# Fitting an antibody to a charged surface on TnpB

The site on the IS66 family insertion sequence element accessory protein TnpB posed a problem of mixed chemistry. Its loops and strands were rich in arginine and lysine, with aspartates and nonpolar residues among them. An antibody Fv covering it had to accommodate both signs of charge while displacing the water around them.

Target sequence: MLRPSNEVQVFLYVQPVDMRKSIDGLSALVEQEMALSPSMAALFVFCNRGRDKIKLLCWERNGFIVWYKRLEKQRFRWPSSHETLSLTGQELNWLLDGFDLFNNQPHSRVYFESVT

Starting Fv: VH: QVQLVQSGAEVKKPGSSVKVSCKASGGNFSKYSIHWVRQAPGQGLEWMGIIVISKDKAYYNQRFKGRVTITADESTSTAYMELSSLRSEDTAVYYCARGPDPLSEDDEMDVWGQGTLVTVSS VL: DIVMTQTPLSLSVTPGQPASISCRSSQSLQDSEGDDYLHWYLQKPGQSPQLLIYEVSYRESGVPDRFSGSGSGTDFTLKISRVEAEDVGVYYCMQDTKRPHTFGQGTKLEIK

Here is the predicted structure of the unmutated complex.
């Protein structure tokens, strides 16, 4: 049960994504929808419409990793206002624990614009 | 909110073809897929195929075996379904419907067009 | 092709009473990660189909909470806890786990 480093760069794709996408499908979303390189030193995070399933895509040395988590009873508190949101690894870990990023840290939050 | 508006009813002779249009408004057309579904009078729903707009790639129900062609024009936000070699059993209401997931060949249909009646009779 | 079989094909229900519609697939709708891709549509008289439930159990926006979906693998159920007059129409299950996407034959719900 490994968690991302608190210092890692994270990009959140806010729109719903079908969880049948894997490495190639998610990489295409990063390139085509987020206008970023899927092999850059970052984690890319995607969530379904039901908000109970997420996938993280990252490049690791010589390949891609997809990390998949399904909540059994609860839903993630997912943002709804941006297509791409830049997070720190710490903010991602809060999201993974079910916190609402916008309500839990009103004075320490620094928002980033979409990368395009 | 996305709306899909289809072209009007058509009456066709057997052996001819029909091309139904589906114009999208609202949202970003390039980030959708468009399904085509038909319903013969008094019958259930039958999936015909899907086009993934950003890939310009269509996937078809093999039951139609090359008689159906699905295309899209991003500049007009319009999808098209052409059915050739029409037969009387092709008389149906033809629906377009949005698949909201970008780049997905498989997804649910959350917005539907009003339907286009195509009547095939001699 | 995955065959989708609905039972019953027709229902007549007193207002305020529950209704239940079964949908059974000829093969599992579960993908390699254990997720089922089964959706429910309602076609009211004279209207286009509308999405009710997606991915087994999630209600589409605007759908009343008296509608619920459940099931896994090959067996799925749509339930209406208290049927209202506006619920009249034909209910279809649909799978998109494998192409071609296929619908059940429909269940007509009427008020008696």
């Amino acid at each position: 049960m490994l968690r991302p480093s608190n210092e890692v760069q994270v990009f959140l794709y806010v729109q719903p994504v079908d969880m049948r996408k894997s490495i190639d499908g998610l990489s295409a979303l990063v390139e085509q929808e987020m206008a970023l390189s899927p092999s850059m030193a970052a984690l890319f995070v995607f969530c379904n419409r039901g908000r109970d399933k997420i996938k993280l895509l990252c490049w690791e040395r010589n390949g891609f990793i997809v990390w998949y988590k399904r909540l059994e009873k609860q839903r993630f508190r997912w943002p709804s206002s941006h297509e791409t949101l830049s997070l720190t690894g710490q903010e991602l870990n809060w999201l993974l624990d079910g916190f609402d990023l916008f309500n839990n840290q009103p004075h320490s939050r620094v928002y980033f614009e979409s990368v395009t | 909110q996305v709306q899909l508006v289809q072209s009007g009813a058509e009456v066709k002779k057997p052996g001819s073809s029909v091309k139904v249009s589906c114009k999208a408004s609202g949202g970003n057309f390039s980030k959708y897929s468009i399904h085509w579904v038909r319903q013969a009078p008094g019958q259930g729903l039958e999936w015909m195929g899907i086009i993934v707009i950003s890939k310009d790639k269509a996937y078809y129900n093999q039951r139609f075996k090359g008689r159906v062609t699905i295309t899209a024009d991003e500049s007009t936000s319009t999808a098209y379904m052409e059915l050739s070699s029409l037969r009387s059993e092709d008389t149906a209401v033809y629906y377009c419907a949005r698949g909201p997931d970008p780049l997905s060949e498989d997804d649910e249909m959350d917005v539907w067009g009003q339907g286009t009646l195509v009547t095939v009779s001699s | 092709d995955i065959v989708m079989t609905q039972t019953p094909l027709s229902l007549s229900v007193t207002p305020g009473q529950p209704a239940s519609i079964s949908c059974r697939s000829s093969q599992s709708l579960q993908d390699s990660e254990g997720d089922d891709y089964l959706h429910w549509y309602l076609q009211k008289p004279g209207q286009s189909p509308q999405l009710l439930i997606y991915e087994v159990s999630y209600r589409e926006s605007g759908v009343p909470d008296r509608f619920s979906g459940s099931g896994s693998g090959t067996d799925f159920t749509l339930k209406i806890s208290r049927v209202e007059a506006e619920d009249v129409g034909v209910y279809y299950c649909m799978q998109d786990t494998k192409r071609p996407h296929t619908f059940g034959q429909g269940t007509k719900l009427e008020i008696k």

All structures and binding effects here came from model predictions, and experiments might show something different. Antibody residues are labelled heavy or light and numbered sequentially along each chain. Each mutant was compared with the parent, the best design up to that point.

## 1. Heavy 103 and light 54

Changing heavy leucine 103 to asparagine and light tyrosine 54 to valine left predicted affinity about the same, and the parent stayed. In CDR-H3, Asn103 traded packing against target Ala28, Leu29 and Gln32 for a hydrogen bond to Gln32. Framework Val54 still touched target Arg49.

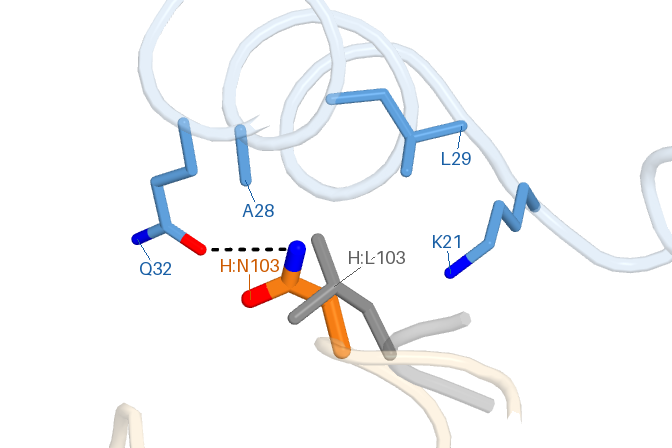
Heavy leucine 103 to asparagine near target Ala28, Leu29 and Gln32, with the old side chain gray, the new orange and target residues blue. The close-ups each come from a single predicted structure, whose polar contacts are dashed; the discussion ignores those that don't recur across predictions.

## 2. Heavy 107 and light 37

With heavy aspartate 107 to leucine and light tyrosine 37 to phenylalanine, predicted affinity was far lower. Heavy Asp107 had grazed target Asp18 and Arg20, while light Tyr37 lay against that arginine. The mutant could not be placed reliably, so its contacts were unknown and neither substitution could be singled out.

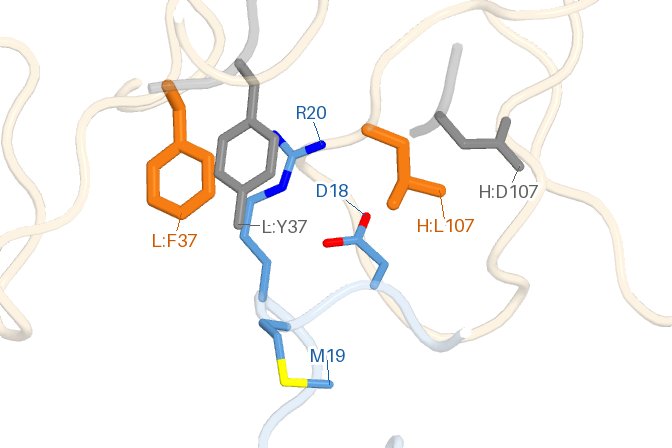
Heavy aspartate 107 to leucine and light tyrosine 37 to phenylalanine near target Asp18, Met19 and Arg20.

## 3. Heavy 107

Heavy aspartate 107 to threonine made little difference to predicted affinity and was not kept. Threonine only brushed target Arg20, suggesting that this CDR-H3 charge was dispensable.

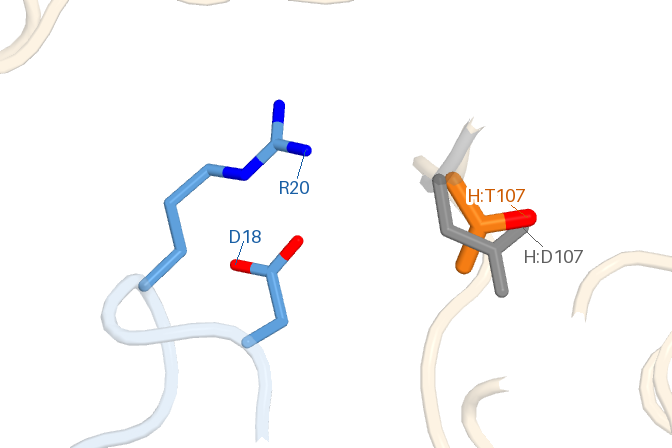
Heavy aspartate 107 to threonine beside target Asp18 and Arg20.

## 4. Light 97

Predicted affinity held steady with light threonine 97 to aspartate, leaving the parent in place. Both CDR-L3 side chains scarcely reached target Arg20, and the added charge formed no salt bridge.

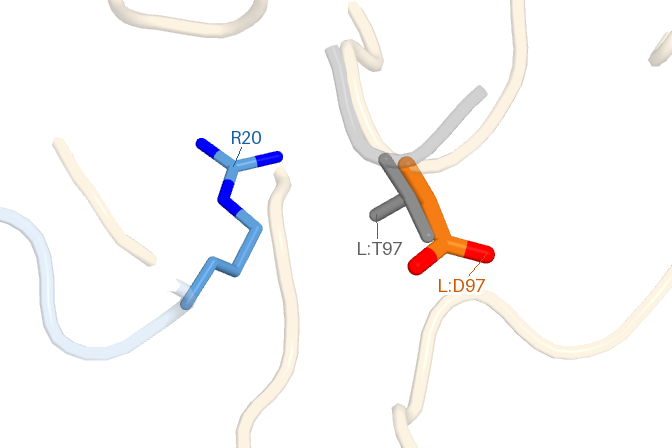
Light threonine 97 to aspartate near target Arg20.

## 5. Heavy 101

Heavy aspartate 101 to valine gave far higher predicted affinity, and this mutant became the parent. The CDR-H3 aspartate had formed a salt bridge with target Lys21 and a hydrogen bond to the backbone of target Asp18, but sat near Asp18's negative charge. Valine gave up both bonds and kept the packing against target Val17 and Asp18. Relief from repulsion, and from stripping water off a carboxylate, probably outweighed the losses. Nearby, heavy Pro100 gained contact with target Arg49, and heavy Leu103 took over from Pro102 in making a backbone hydrogen bond to target Lys21.

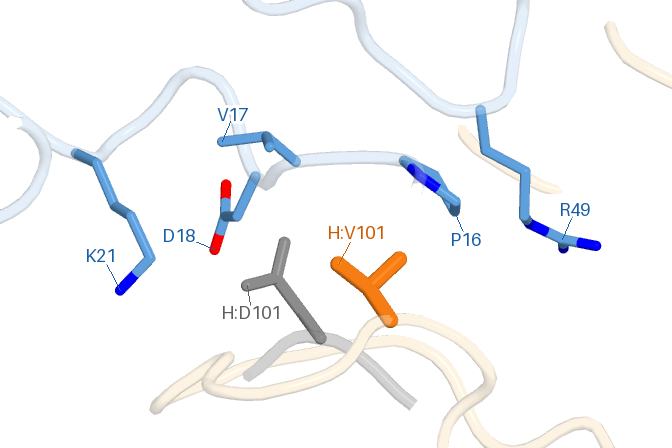
Heavy aspartate 101 to valine among target Val17, Asp18 and Lys21.

## 6. Light 34

Light glycine 34 to tryptophan left predicted affinity essentially unchanged and was set aside. A glancing contact between this CDR-L1 position and target Arg70 became a backbone hydrogen bond, but the large ring found no packing partner.

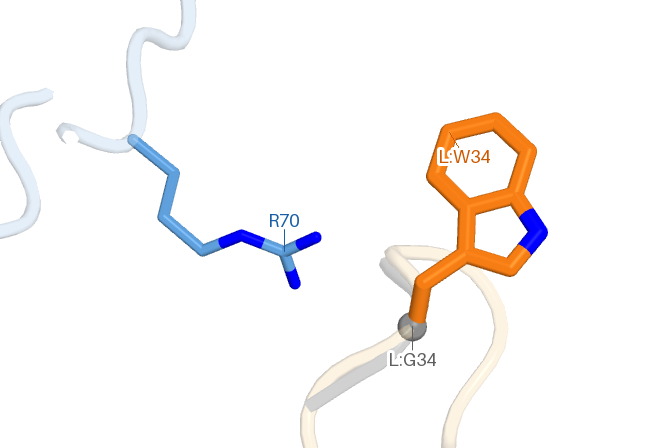
Light glycine 34 to tryptophan beside target Arg70.

## 7. Heavy 102

Predicted affinity was lower with heavy proline 102 to serine. Proline had rested on target Pro16, whereas serine made a backbone hydrogen bond with it and also touched and hydrogen-bonded to target Tyr13. These contacts did not explain the decline; perhaps proline's rigidity had helped hold CDR-H3 in shape.

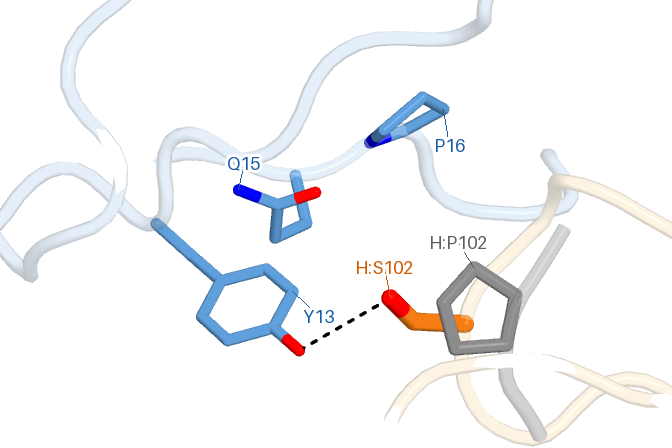
Heavy proline 102 to serine near target Tyr13 and Pro16.

## 8. Heavy 100 and 101

Together, heavy proline 100 to alanine and heavy valine 101 to isoleucine produced higher predicted affinity, and both were carried forward. Their partners were unchanged: target Arg49 for Ala100, and target Val17 and Asp18 for Ile101. Isoleucine may have filled the space better, or alanine may have eased the backbone, but the effects could not be separated.

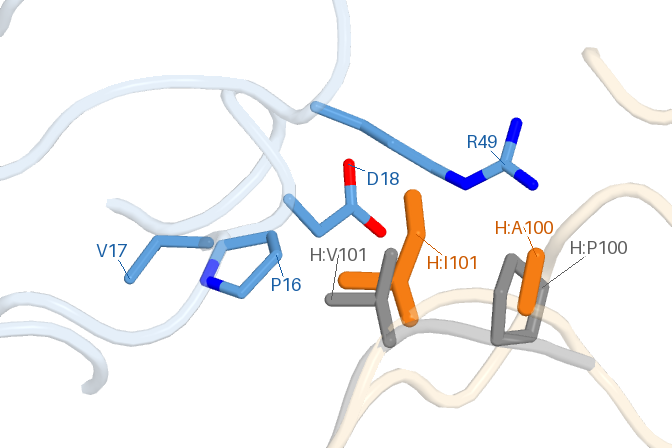
Heavy proline 100 to alanine and valine 101 to isoleucine near target Val17, Asp18 and Arg49.

## 9. Heavy 101 and light 54

Combining heavy isoleucine 101 to glutamate with light tyrosine 54 to glutamine made predicted affinity far lower. Glu101 restored the salt bridge to target Lys21, along with the like-charge encounter with target Asp18. Light Gln54 hydrogen-bonded to target Arg49 but lost contact with target Gly50. The acid was the likelier cause, given mutant 5, although glutamine may have contributed.

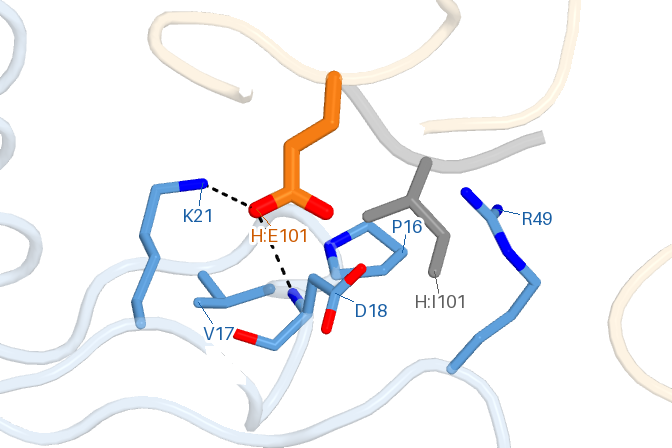
Heavy isoleucine 101 to glutamate among target Val17, Asp18 and Lys21.

## 10. Heavy 110 and light 33

Heavy aspartate 110 to glycine, paired with light glutamate 33 to aspartate, gave similar predicted affinity, and neither was kept. Heavy 110 had no stable target contact in parent or mutant. The shorter acid at light 33 still reached target Lys55 and Tyr68, although light Asp35 lost its salt bridge to target Lys53.

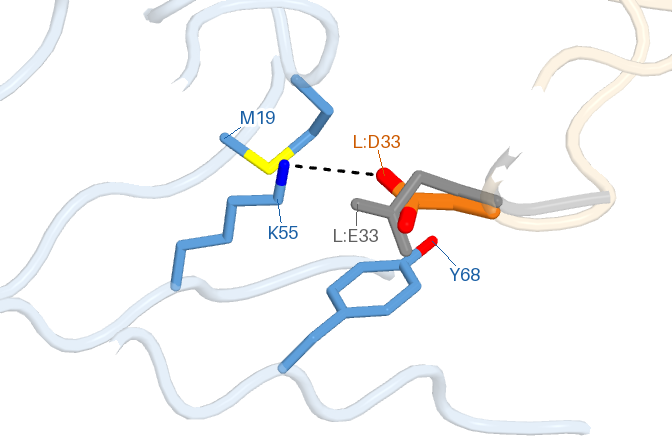
Light glutamate 33 to aspartate beside target Lys55 and Tyr68.

## 11. Light 35

Light aspartate 35 to tyrosine lowered predicted affinity. The CDR-L1 tyrosine preserved packing against target Lys53 and a hydrogen bond to target Tyr68, but forfeited salt bridges to target Lys53 and Arg70. Negative charge apparently suited this basic patch better than a ring.

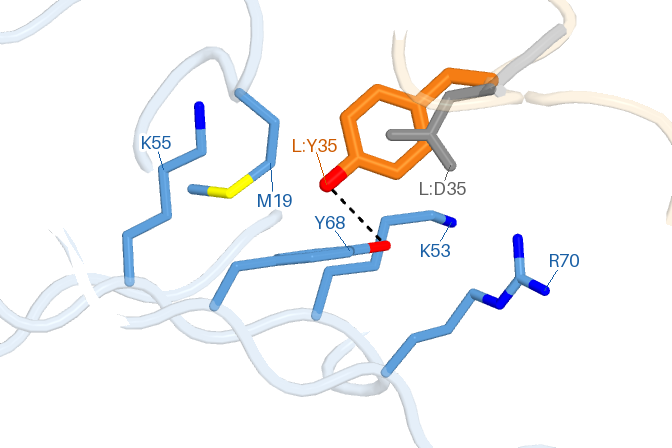
Light aspartate 35 to tyrosine among target Lys53, Tyr68 and Arg70.

## 12. Heavy 100

Far lower predicted affinity followed heavy alanine 100 to leucine. Alanine had fitted against target Arg49, while leucine held no consistent target contact, and heavy Leu103 lost touch with target Glu33. The extra bulk may have shifted CDR-H3.

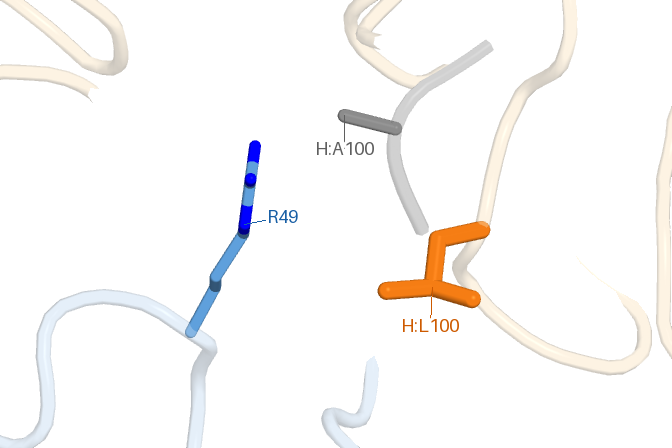
Heavy alanine 100 to leucine near target Arg49.

## 13. Light 37

For light tyrosine 37 to glutamate, predicted affinity was lower. Glutamate maintained contact with target Arg20 and added a salt bridge to it, but light Asp35 lost its bridge to target Arg70. Tyrosine's broad face may have served better than another charge in the already acidic CDR-L1.

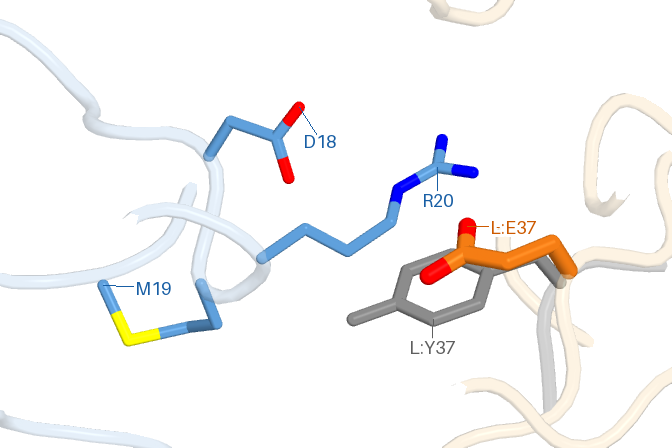
Light tyrosine 37 to glutamate near target Asp18 and Arg20.

## 14. Heavy 100

Heavy alanine 100 to glutamate resulted in far lower predicted affinity. Simple packing against target Arg49 became a salt bridge, yet heavy Ile101 gained contact with target Pro16 and heavy Leu103 lost target Glu33, just as in mutant 12. The shared pattern suggested a size limit that complementary charge could not overcome.

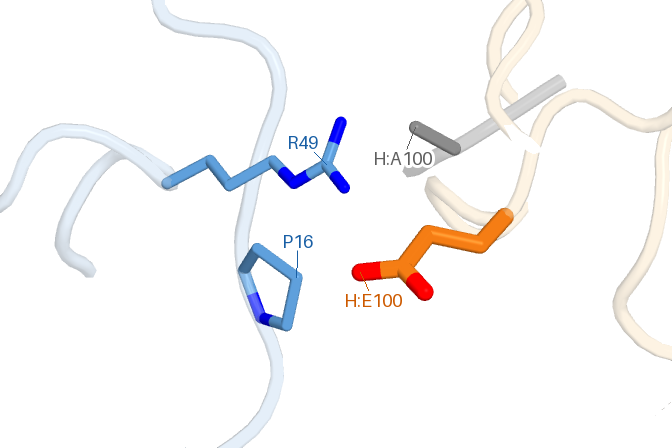
Heavy alanine 100 to glutamate near target Pro16 and Arg49, with the old binder laid onto the new pose.

## 15. Light 58

Predicted affinity was higher with light tyrosine 58 to histidine, making this the new parent. In CDR-L2, histidine kept the hydrogen bond to target Asp52, touched target Gly50, and replaced packing against target Arg75 with a hydrogen bond. Its compact ring, able to donate and accept hydrogen bonds, plausibly suited these oppositely charged neighbours. Elsewhere, hydrogen bonds formed from light Glu55 to target Asn48 and from the light Gly34 backbone to target Arg70, while light Asp35 lost its bridge to target Lys53.

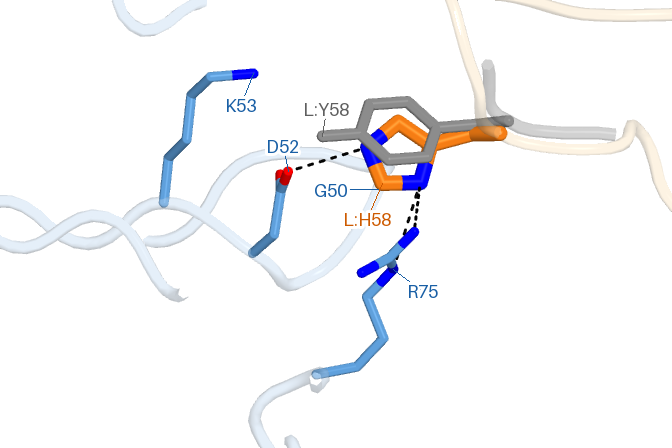
Light tyrosine 58 to histidine among target Gly50, Asp52 and Arg75.

## 16. Heavy 101

Heavy isoleucine 101 to phenylalanine sent predicted affinity far lower. The ring reached target Pro16 and Arg49 as well as Val17 and Asp18, but heavy Ala100 lost its own contact with that arginine. Phenylalanine probably crowded a space better shaped for a branched aliphatic residue.

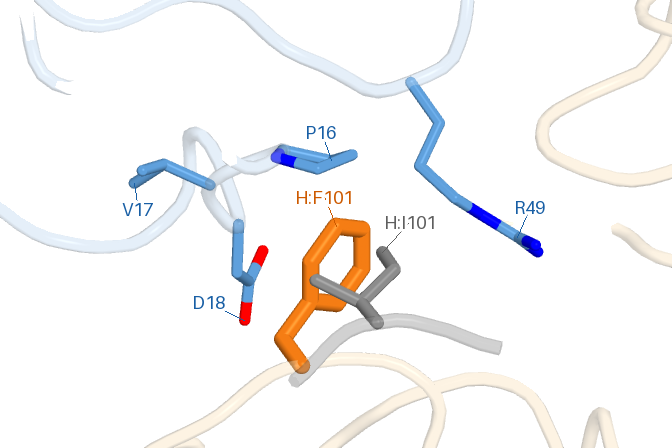
Heavy isoleucine 101 to phenylalanine among target Pro16, Val17, Asp18 and Arg49.

## 17. Light 57

Light serine 57 to aspartate had no appreciable effect on predicted affinity, so the parent stood. Neither CDR-L2 residue engaged the target steadily, and the loss of light Glu55's hydrogen bond to target Asn48 appeared tolerable.

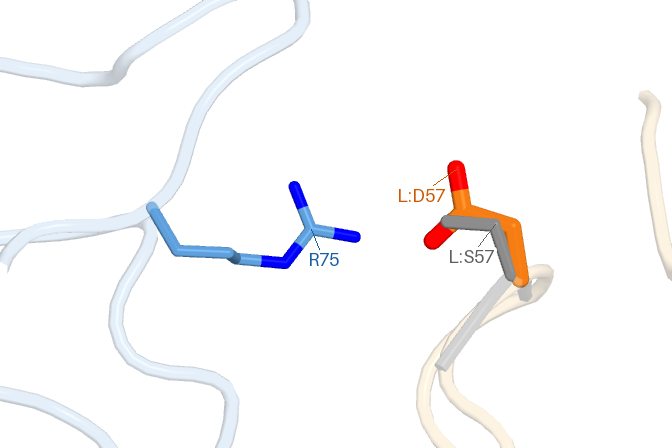
Light serine 57 to aspartate near target Arg75.

## What the target asked of a binder

Mutant 15 was the best overall, with far higher predicted affinity than the start. It carried heavy proline 100 to alanine, heavy aspartate 101 to isoleucine and light tyrosine 58 to histidine.

Final Fv: VH: QVQLVQSGAEVKKPGSSVKVSCKASGGNFSKYSIHWVRQAPGQGLEWMGIIVISKDKAYYNQRFKGRVTITADESTSTAYMELSSLRSEDTAVYYCARGAIPLSEDDEMDVWGQGTLVTVSS VL: DIVMTQTPLSLSVTPGQPASISCRSSQSLQDSEGDDYLHWYLQKPGQSPQLLIYEVSHRESGVPDRFSGSGSGTDFTLKISRVEAEDVGVYYCMQDTKRPHTFGQGTKLEIK

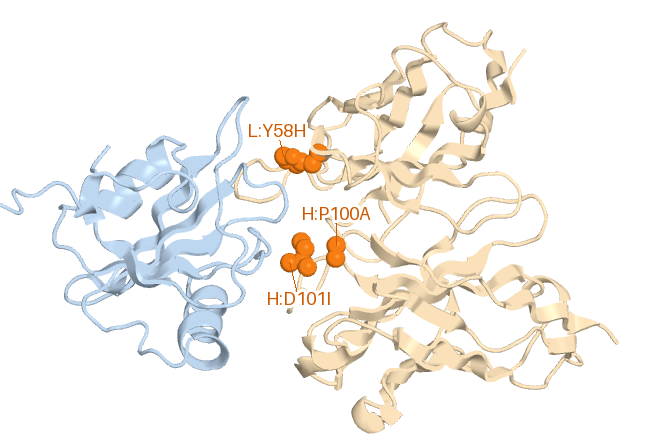
The final complex, with the target pale blue, the binder pale orange and side chains differing from the start as orange spheres.

In the heavy chain, the predictions favored a branched nonpolar residue at 101 against target Val17 and Asp18, a compact residue at 100 against target Arg49, and proline over serine at 102. In the light chain, they favored histidine at 58 between target Asp52 and Arg75, tyrosine at 37 against target Arg20, and aspartate at 35 beside target Lys53 and Arg70. Further salt bridges surrounded these positions in the model: heavy Glu108 and light Glu60 with target Arg49, and light Glu33, Glu55 and Asp96 with target Lys55, Lys53 and Arg20, respectively.

The substitutions to avoid were acids or an aromatic ring at heavy 101, larger side chains at heavy 100, and loss of the acid at light 35. Basic as this surface was, no added acid raised predicted affinity; the predictions favored matching each side chain to its available space and immediate neighbours.